Mutations in a nanobody modelled against acylphosphatase

The target is an acylphosphatase from Hyphomicrobiales.

Target sequence: MTQNGNKQTELFRFSGDVNKPDFLHWICHRANRLGLNGWVREDVSAKSIEVLASGPEELLDAMELGCSLGPITVWVEDVERYPHKSDSPVPNGFNILNPVD

Starting nanobody, numbered sequentially like the target: QVKLEESGGGLVQAGGSLRLSCAASGRSFSDYHMGWFRQTPGKERELVAAIHRGSSVTHYADSVKGRFTISRDNAKSTVYLQMNSLKPEDTAVYYCAAFKVLSNVDYWGPGTQVTVSS

This is the structural model for those sequences.
Amino acid sequence: MTQNGNKQTELFRFSGDVNKPDFLHWICHRANRLGLNGWVREDVSAKSIEVLASGPEELLDAMELGCSLGPITVWVEDVERYPHKSDSPVPNGFNILNPVD
Amino acid sequence: QVKLEESGGGLVQAGGSLRLSCAASGRSFSDYHMGWFRQTPGKERELVAAIHRGSSVTHYADSVKGRFTISRDNAKSTVYLQMNSLKPEDTAVYYCAAFKVLSNVDYWGPGTQVTVSS
């Protein structure tokens, strides 16, 4: 059972030539191993990958670093990370969502 | 723009230690993850260690875990690699890198040779 006194929810966006299935699956696997809740999805019109992740800040930093080290088959031009506030609860677990346009 | 320069390489006997330094000049050092890569002739450059841009979160290649330690001092714009229990297999040119994502390293240093003799 995880203690969540300092739980944060943050949104990451990876832009560039990143819309590859192996990158999405790699991100999902990493987030699950870290125990983060949230999701990853392709944003087709923005040519980007969007990640919502919730957990302790140290694990979000580890997620950022891990995704920055990801598979060599993608070309990332930019990484954004910012706080996310939402009325909707973050899902338990970490899953790949359908693409958005 | 960031300019990177490695130092501390050299010849060392197996079981020995070296400490590599990478001095950064230019703005925005703290916006980048930092990493050490190494390359032997005929092989691709491989990641050895990486450290998060704003924290002590690190990552290590399996071949160096427990022997190498990466650290950074953002006030001095410097990243370090402490290499202990060196093996002949660690012989390589070591490169400092600044990146936001690994697939698109933003800046490389010119490299420093590390040679580990039996």

All structures and effects on binding described here come from computation rather than experiment.

The first variant changes the nanobody's CDR3 with L102Y and N104D. Leu102 packs against target Leu69 and hydrogen-bonds through its backbone to target Ser68, while Asn104 has no steady contact. The variant is expected to fall short of the starting design in binding. Tyr102 keeps both interactions and Asp104 makes none, so the contacts do not explain the loss. The starting design remains the reference, the best so far, on which each variant is built.

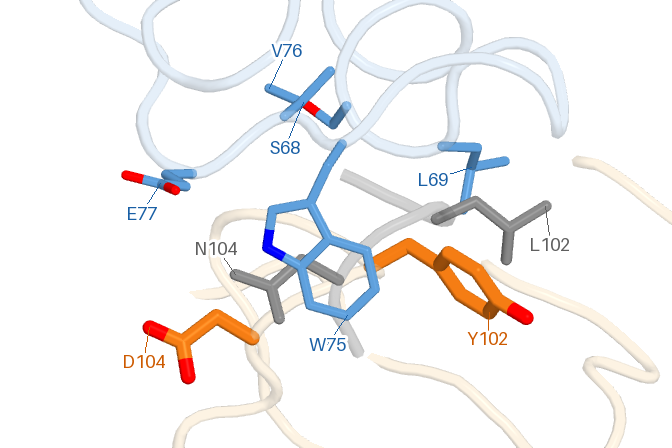
L102Y and N104D near target Ser68, Leu69 and Trp75 to Glu77, with old side chains gray, new ones orange and target residues blue. These views use one predicted model apiece and draw its polar contacts as dashes; the description keeps to bonds found in a majority of the models.

S55D in CDR2 is paired with K100E in CDR3. Ser55 rests against target Asp61, and Lys100 has a backbone hydrogen bond to target Ser68. The pair is predicted to be strongly destabilizing for binding and is discarded. No reliable pose emerges. Both mutations add negative charge near target aspartates, so repulsion is plausible at either position.

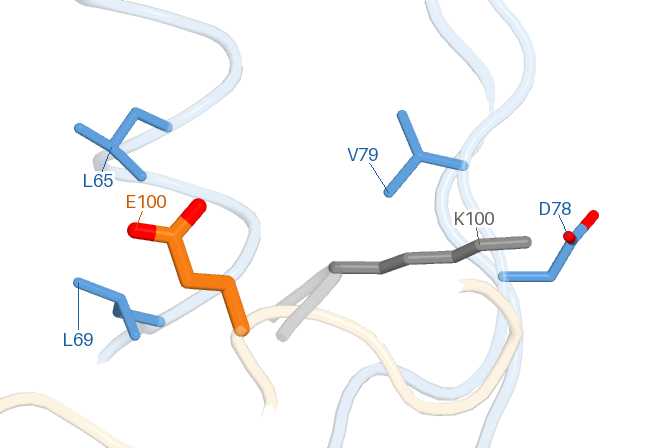
K100E with target Leu65, Leu69, Asp78 and Val79.

H52Y and S103M alter two hydrogen-bonding residues. His52 in CDR2 lies against Asp61, Glu64 and Leu65 of a target helix and bonds to Glu64. Ser103 in CDR3 touches Trp75 on a target strand and bonds to the Val76 backbone. The pair is a roughly neutral change to predicted binding, and the reference stands. Tyr52 adds hydrogen bonds to target Asp61 and Arg81, whereas Met103 still touches Trp75 but loses the bond to Val76. Gain and loss may cancel.

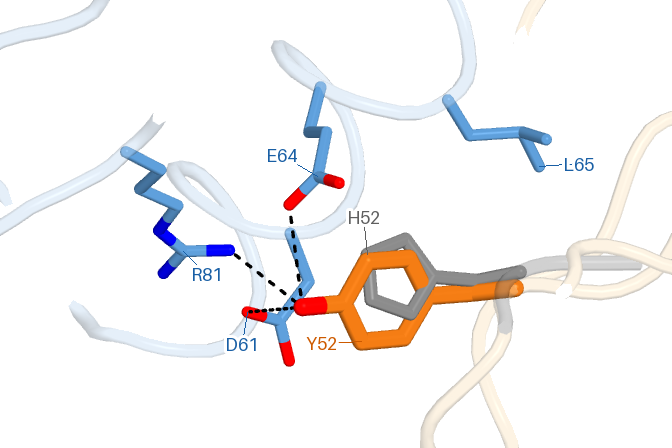
H52Y with target Asp61, Glu64, Leu65 and Arg81.

R53Y and H59N both fall in CDR2. Arg53 forms a salt bridge with target Glu64, although it sits near the like-charged target Arg81, and His59 contacts target Leu69. Given these mutations, the variant is expected to bind less well than the reference and is dropped. Asn59 still reaches Leu69. Tyr53 packs against and hydrogen-bonds to Glu64, but the nanobody's His33 and His52 no longer pack there. A neutral hydrogen bond may be a poor substitute for the charge pair.

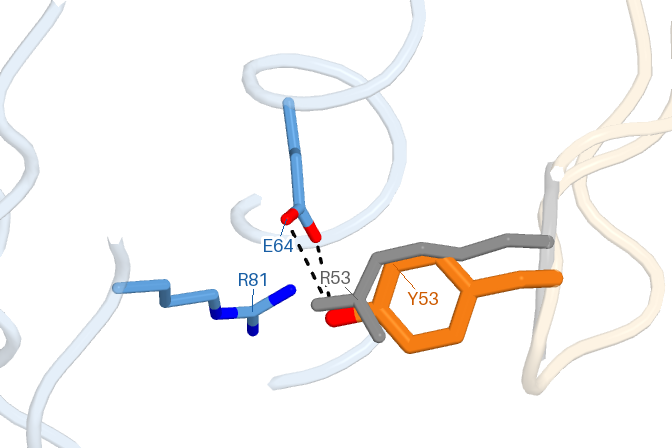
R53Y with target Glu64 and Arg81.

S55Y alone replaces the serine beside target Asp61. The computed effect is destabilizing for binding, so serine stays. Tyr55 finds no steady contact, suggesting that this part of CDR2 offers a large ring nothing to settle against.

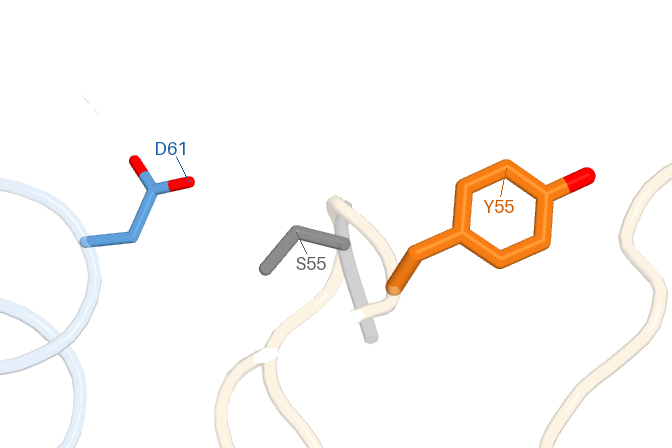
S55Y with target Asp61.

R53T and L102S shorten the arginine paired with target Glu64 and the leucine contacting target Ser68 and Leu69. Together they are a predicted downgrade to binding and are not kept. Ser102 preserves both contacts, but Thr53 has no steady partner and the nanobody's His52 stops packing against Glu64. The missing salt bridge is a likely contributor, though the mutations are not separated.

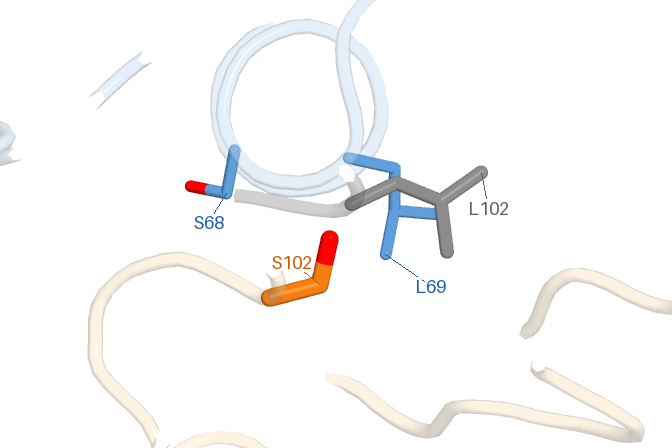
L102S with target Ser68 and Leu69.

In CDR2, V57P and H59V replace a valine lying against target Asp61 and Ala62 and the histidine at target Leu69. This variant is expected to fall far short of the reference in binding and is set aside. Its pose is too uncertain to interpret. Proline restricts the backbone and may distort the loop, but Val59 could also be responsible.

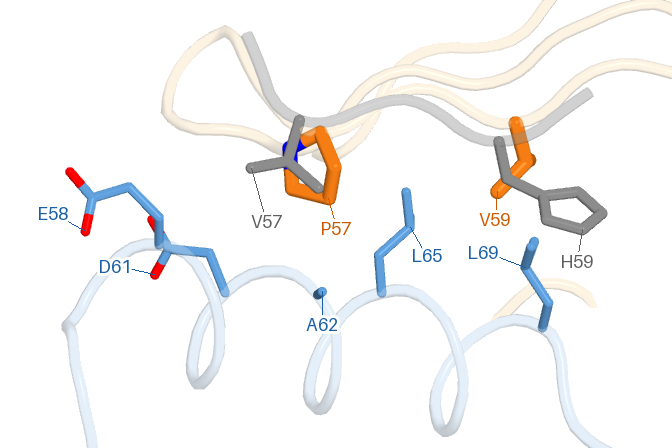
V57P and H59V with target Glu58, Asp61, Ala62, Leu65 and Leu69.

T58E changes a CDR2 threonine that only grazes target Leu65. The prediction is about neutral for binding, and the reference is unchanged. Glu58 is equally peripheral, which may explain why its charge is tolerated. The nanobody's Ser56 gains packing and a hydrogen bond with target Asp61, without evident benefit.

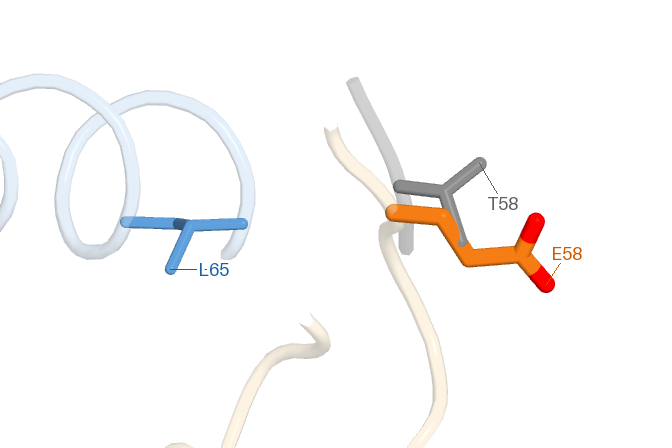
T58E with target Leu65.

V57A and K100R modify the valine at target Asp61 and Ala62 and the lysine whose backbone bonds to target Ser68. They amount to a predicted upgrade to binding, and this variant becomes the reference. Ala57 retains its contacts, and neighboring Ser56 engages Asp61. Arg100 keeps the Ser68 bond and adds a salt bridge to target Asp78 and a hydrogen bond to the target Val79 backbone. Arginine's branched, hydrogen-bond-donating tip plausibly suits this acidic strand, although Ala57 may share the credit.

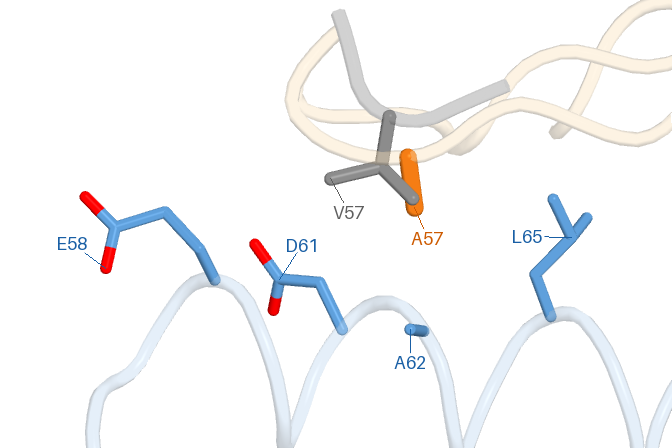
V57A with target Glu58, Asp61, Ala62 and Leu65.

H52F and L102G replace the histidine bonded to target Glu64 and the leucine at target Ser68 and Leu69. The variant is expected to trail the reference in binding, and neither mutation is retained. Phe52 preserves the packing but cannot make the hydrogen bond, while Gly102 keeps its backbone bond but loses Leu69. The nanobody's His33 also loses its bond to target Ser68. These losses apparently outweigh a new contact between nanobody Phe99 and target Leu65.

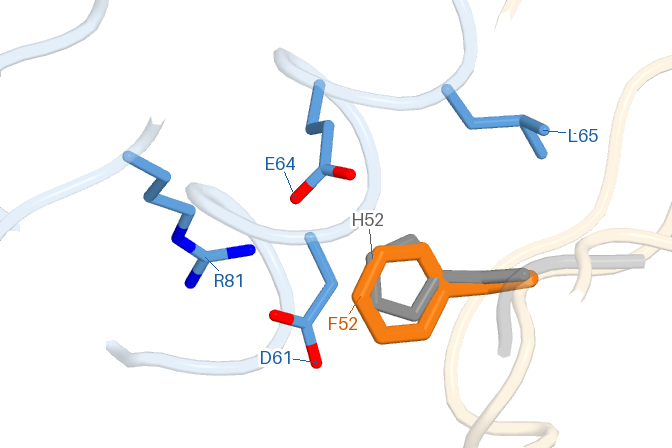
H52F with target Asp61, Glu64, Leu65 and Arg81.

V101A and S103G trim CDR3. In the current reference, Val101 lies along target Val76, Glu77 and Asp78, and Ser103 contacts target Trp75 and the Val76 backbone. The pair is computed to be stabilizing for binding and is carried forward. Ala101 keeps the same partners, Gly103 hydrogen-bonds through its backbone to Trp75 and the Val76 backbone, and the nanobody's Asn104 now touches Glu77. Smaller residues probably let the loop lie closer to the strand.

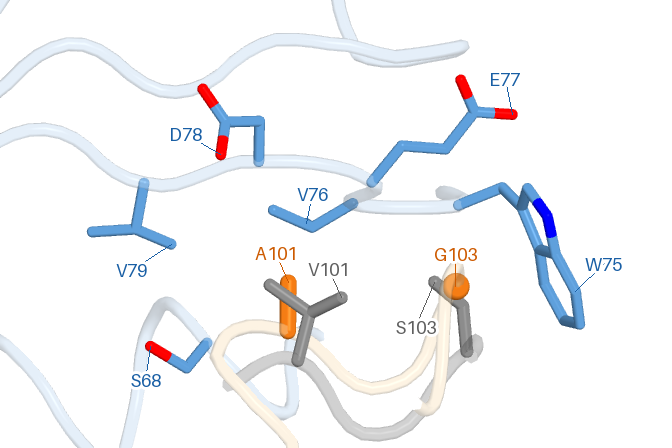
V101A and S103G with target Ser68 and Trp75 to Val79.

R100Y and N104D come next. Arg100 now bonds to target Ser68 and the Val79 backbone, without a steady salt bridge, and Asn104 touches target Glu77. The combination is a large predicted downgrade to binding and is rejected. Tyr100 keeps only the Ser68 bond, and Asp104 remains against Glu77. Removing a positive charge and adding a negative one beside an acidic strand is a likely cause.

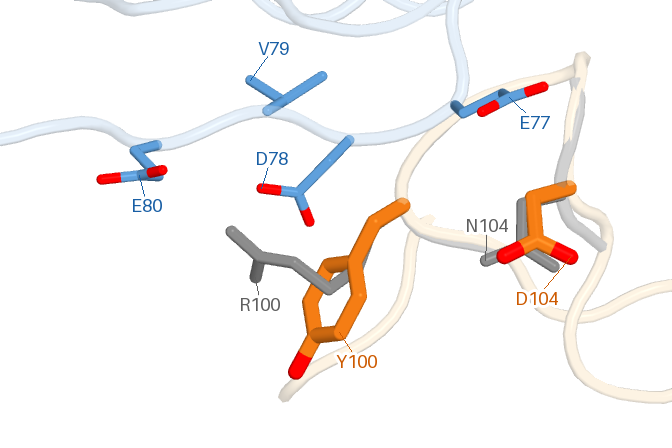
R100Y and N104D with target Glu77, Asp78, Val79 and Glu80.

R53I replaces the arginine paired with target Glu64, and G103S restores serine where glycine bonds to target Trp75 and Val76. Given both, predicted binding falls far below that of the reference, which is retained. Ile53 has no steady contact. Ser103 bonds to the target Val76 and Glu77 backbones, but the nanobody's His33 and Arg100 lose their bonds to target Ser68, and its Ser56 stops packing against target Asp61. The lost salt bridge and a shifted interface may both contribute.

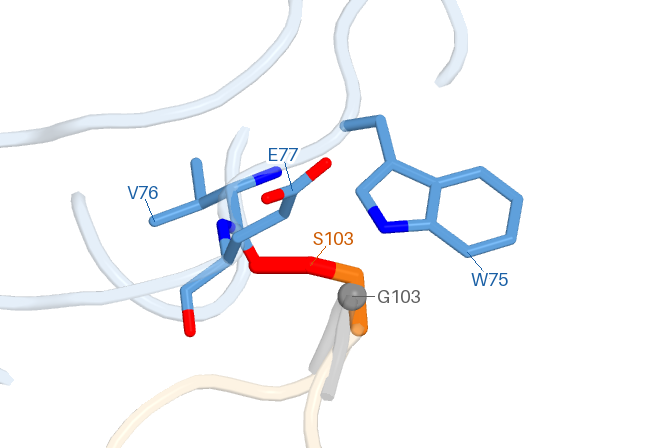
G103S with target Trp75, Val76 and Glu77.

S55G removes the side chain of a serine that has no steady target contact in this reference. The mutation is predicted to stabilize binding and joins the reference. Gly55 makes no steady contact either, so the contacts offer no explanation. Glycine may ease a turn in CDR2, which would fit the poorer results of the variants with tyrosine or aspartate here.

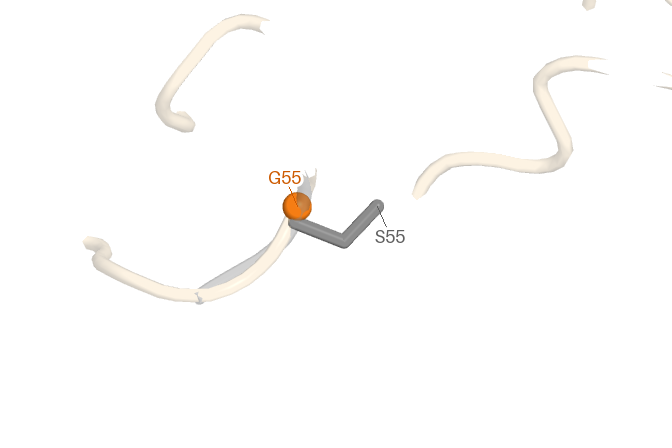
S55G, with no target residue close enough to be drawn.

F99N and R100K alter adjacent CDR3 residues. Phe99 packs against target Leu69, and Arg100 bonds to target Ser68 and Val79. The pair is a major downgrade to predicted binding and is not adopted. Asn99 loses steady contact, and Lys100 only brushes the target. The nanobody's Gly103 gains a backbone bond to Ser68, but its His33, Ala50 and His52 each lose an interaction with the target helix. Losing both the aromatic cover on Leu69 and the arginine's hydrogen bonds probably loosens the interface.

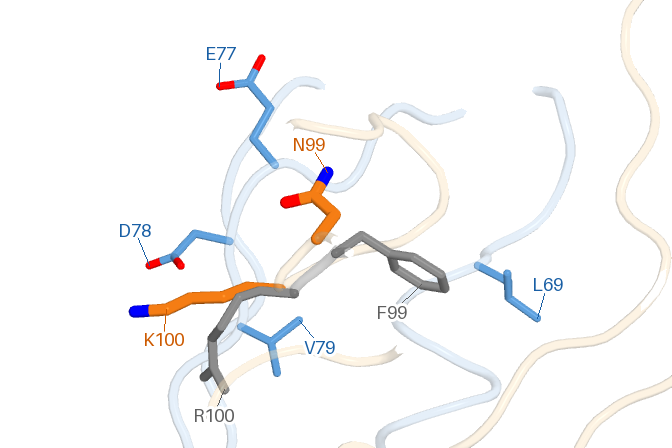
F99N and R100K with target Leu69, Glu77, Asp78 and Val79.

A101P and G103Y replace the alanine along target Val76 to Asp78 and the glycine bonded to the target Val76 backbone. The variant is expected to bind far less well than the reference and is discarded. Pro101 loses Asp78, and Tyr103 packs against target Trp75 and Glu77 without the backbone bond. The nanobody's Leu47 and Ala50 lose target Leu69, and its Asn104 loses Glu77. Added rigidity and bulk may keep CDR3 from fitting the strand.

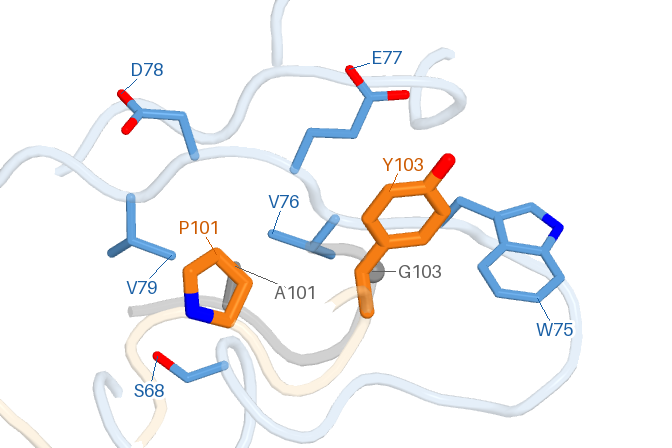
A101P and G103Y with target Ser68 and Trp75 to Val79.

The best design overall carries S55G, V57A, K100R, V101A and S103G. It is predicted to bind far better than the starting nanobody, and its interface is modelled with confidence.

Final sequence: QVKLEESGGGLVQAGGSLRLSCAASGRSFSDYHMGWFRQTPGKERELVAAIHRGGSATHYADSVKGRFTISRDNAKSTVYLQMNSLKPEDTAVYYCAAFRALGNVDYWGPGTQVTVSS

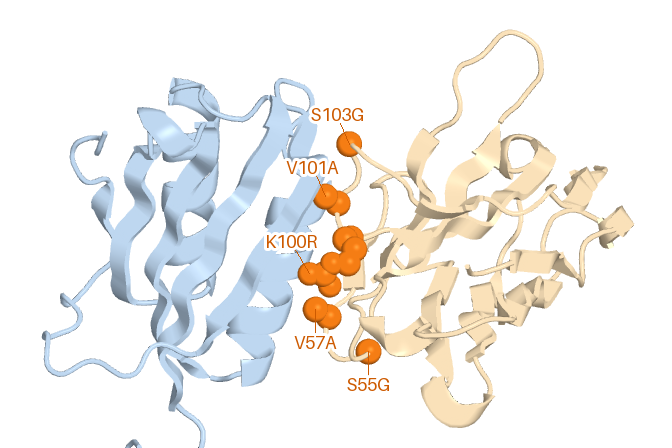
The final complex, with the target pale blue, the nanobody pale orange and side chains that differ from the start as orange spheres.

The predictions favor a binder that spans the target helix from Asp61 to Leu69 and the strand from Trp75 to Val79. On the helix, target Glu64 is best served by an arginine at nanobody position 53 and a hydrogen-bonding ring at 52, while target Asp61 bonds to nanobody Ser56. Target Leu69 is covered by nanobody Leu47, Ala50, His59, Phe99 and Leu102, and target Ser68 bonds to nanobody His33 and the backbone at 100 and 102.

Along the strand, the predictions favor arginine at nanobody position 100 and small residues at 101 and 103, which allow backbone pairing with target Val76. In CDR2, they favor glycine at 55 and accommodate alanine at 57. They disfavor acidic residues facing the target's acidic patches, proline at 57 or 101, tyrosine at 55 or 103, and loss of either arginine or Phe99. Most of these preferences rest on paired mutations, and only those at position 55 are isolated by single changes.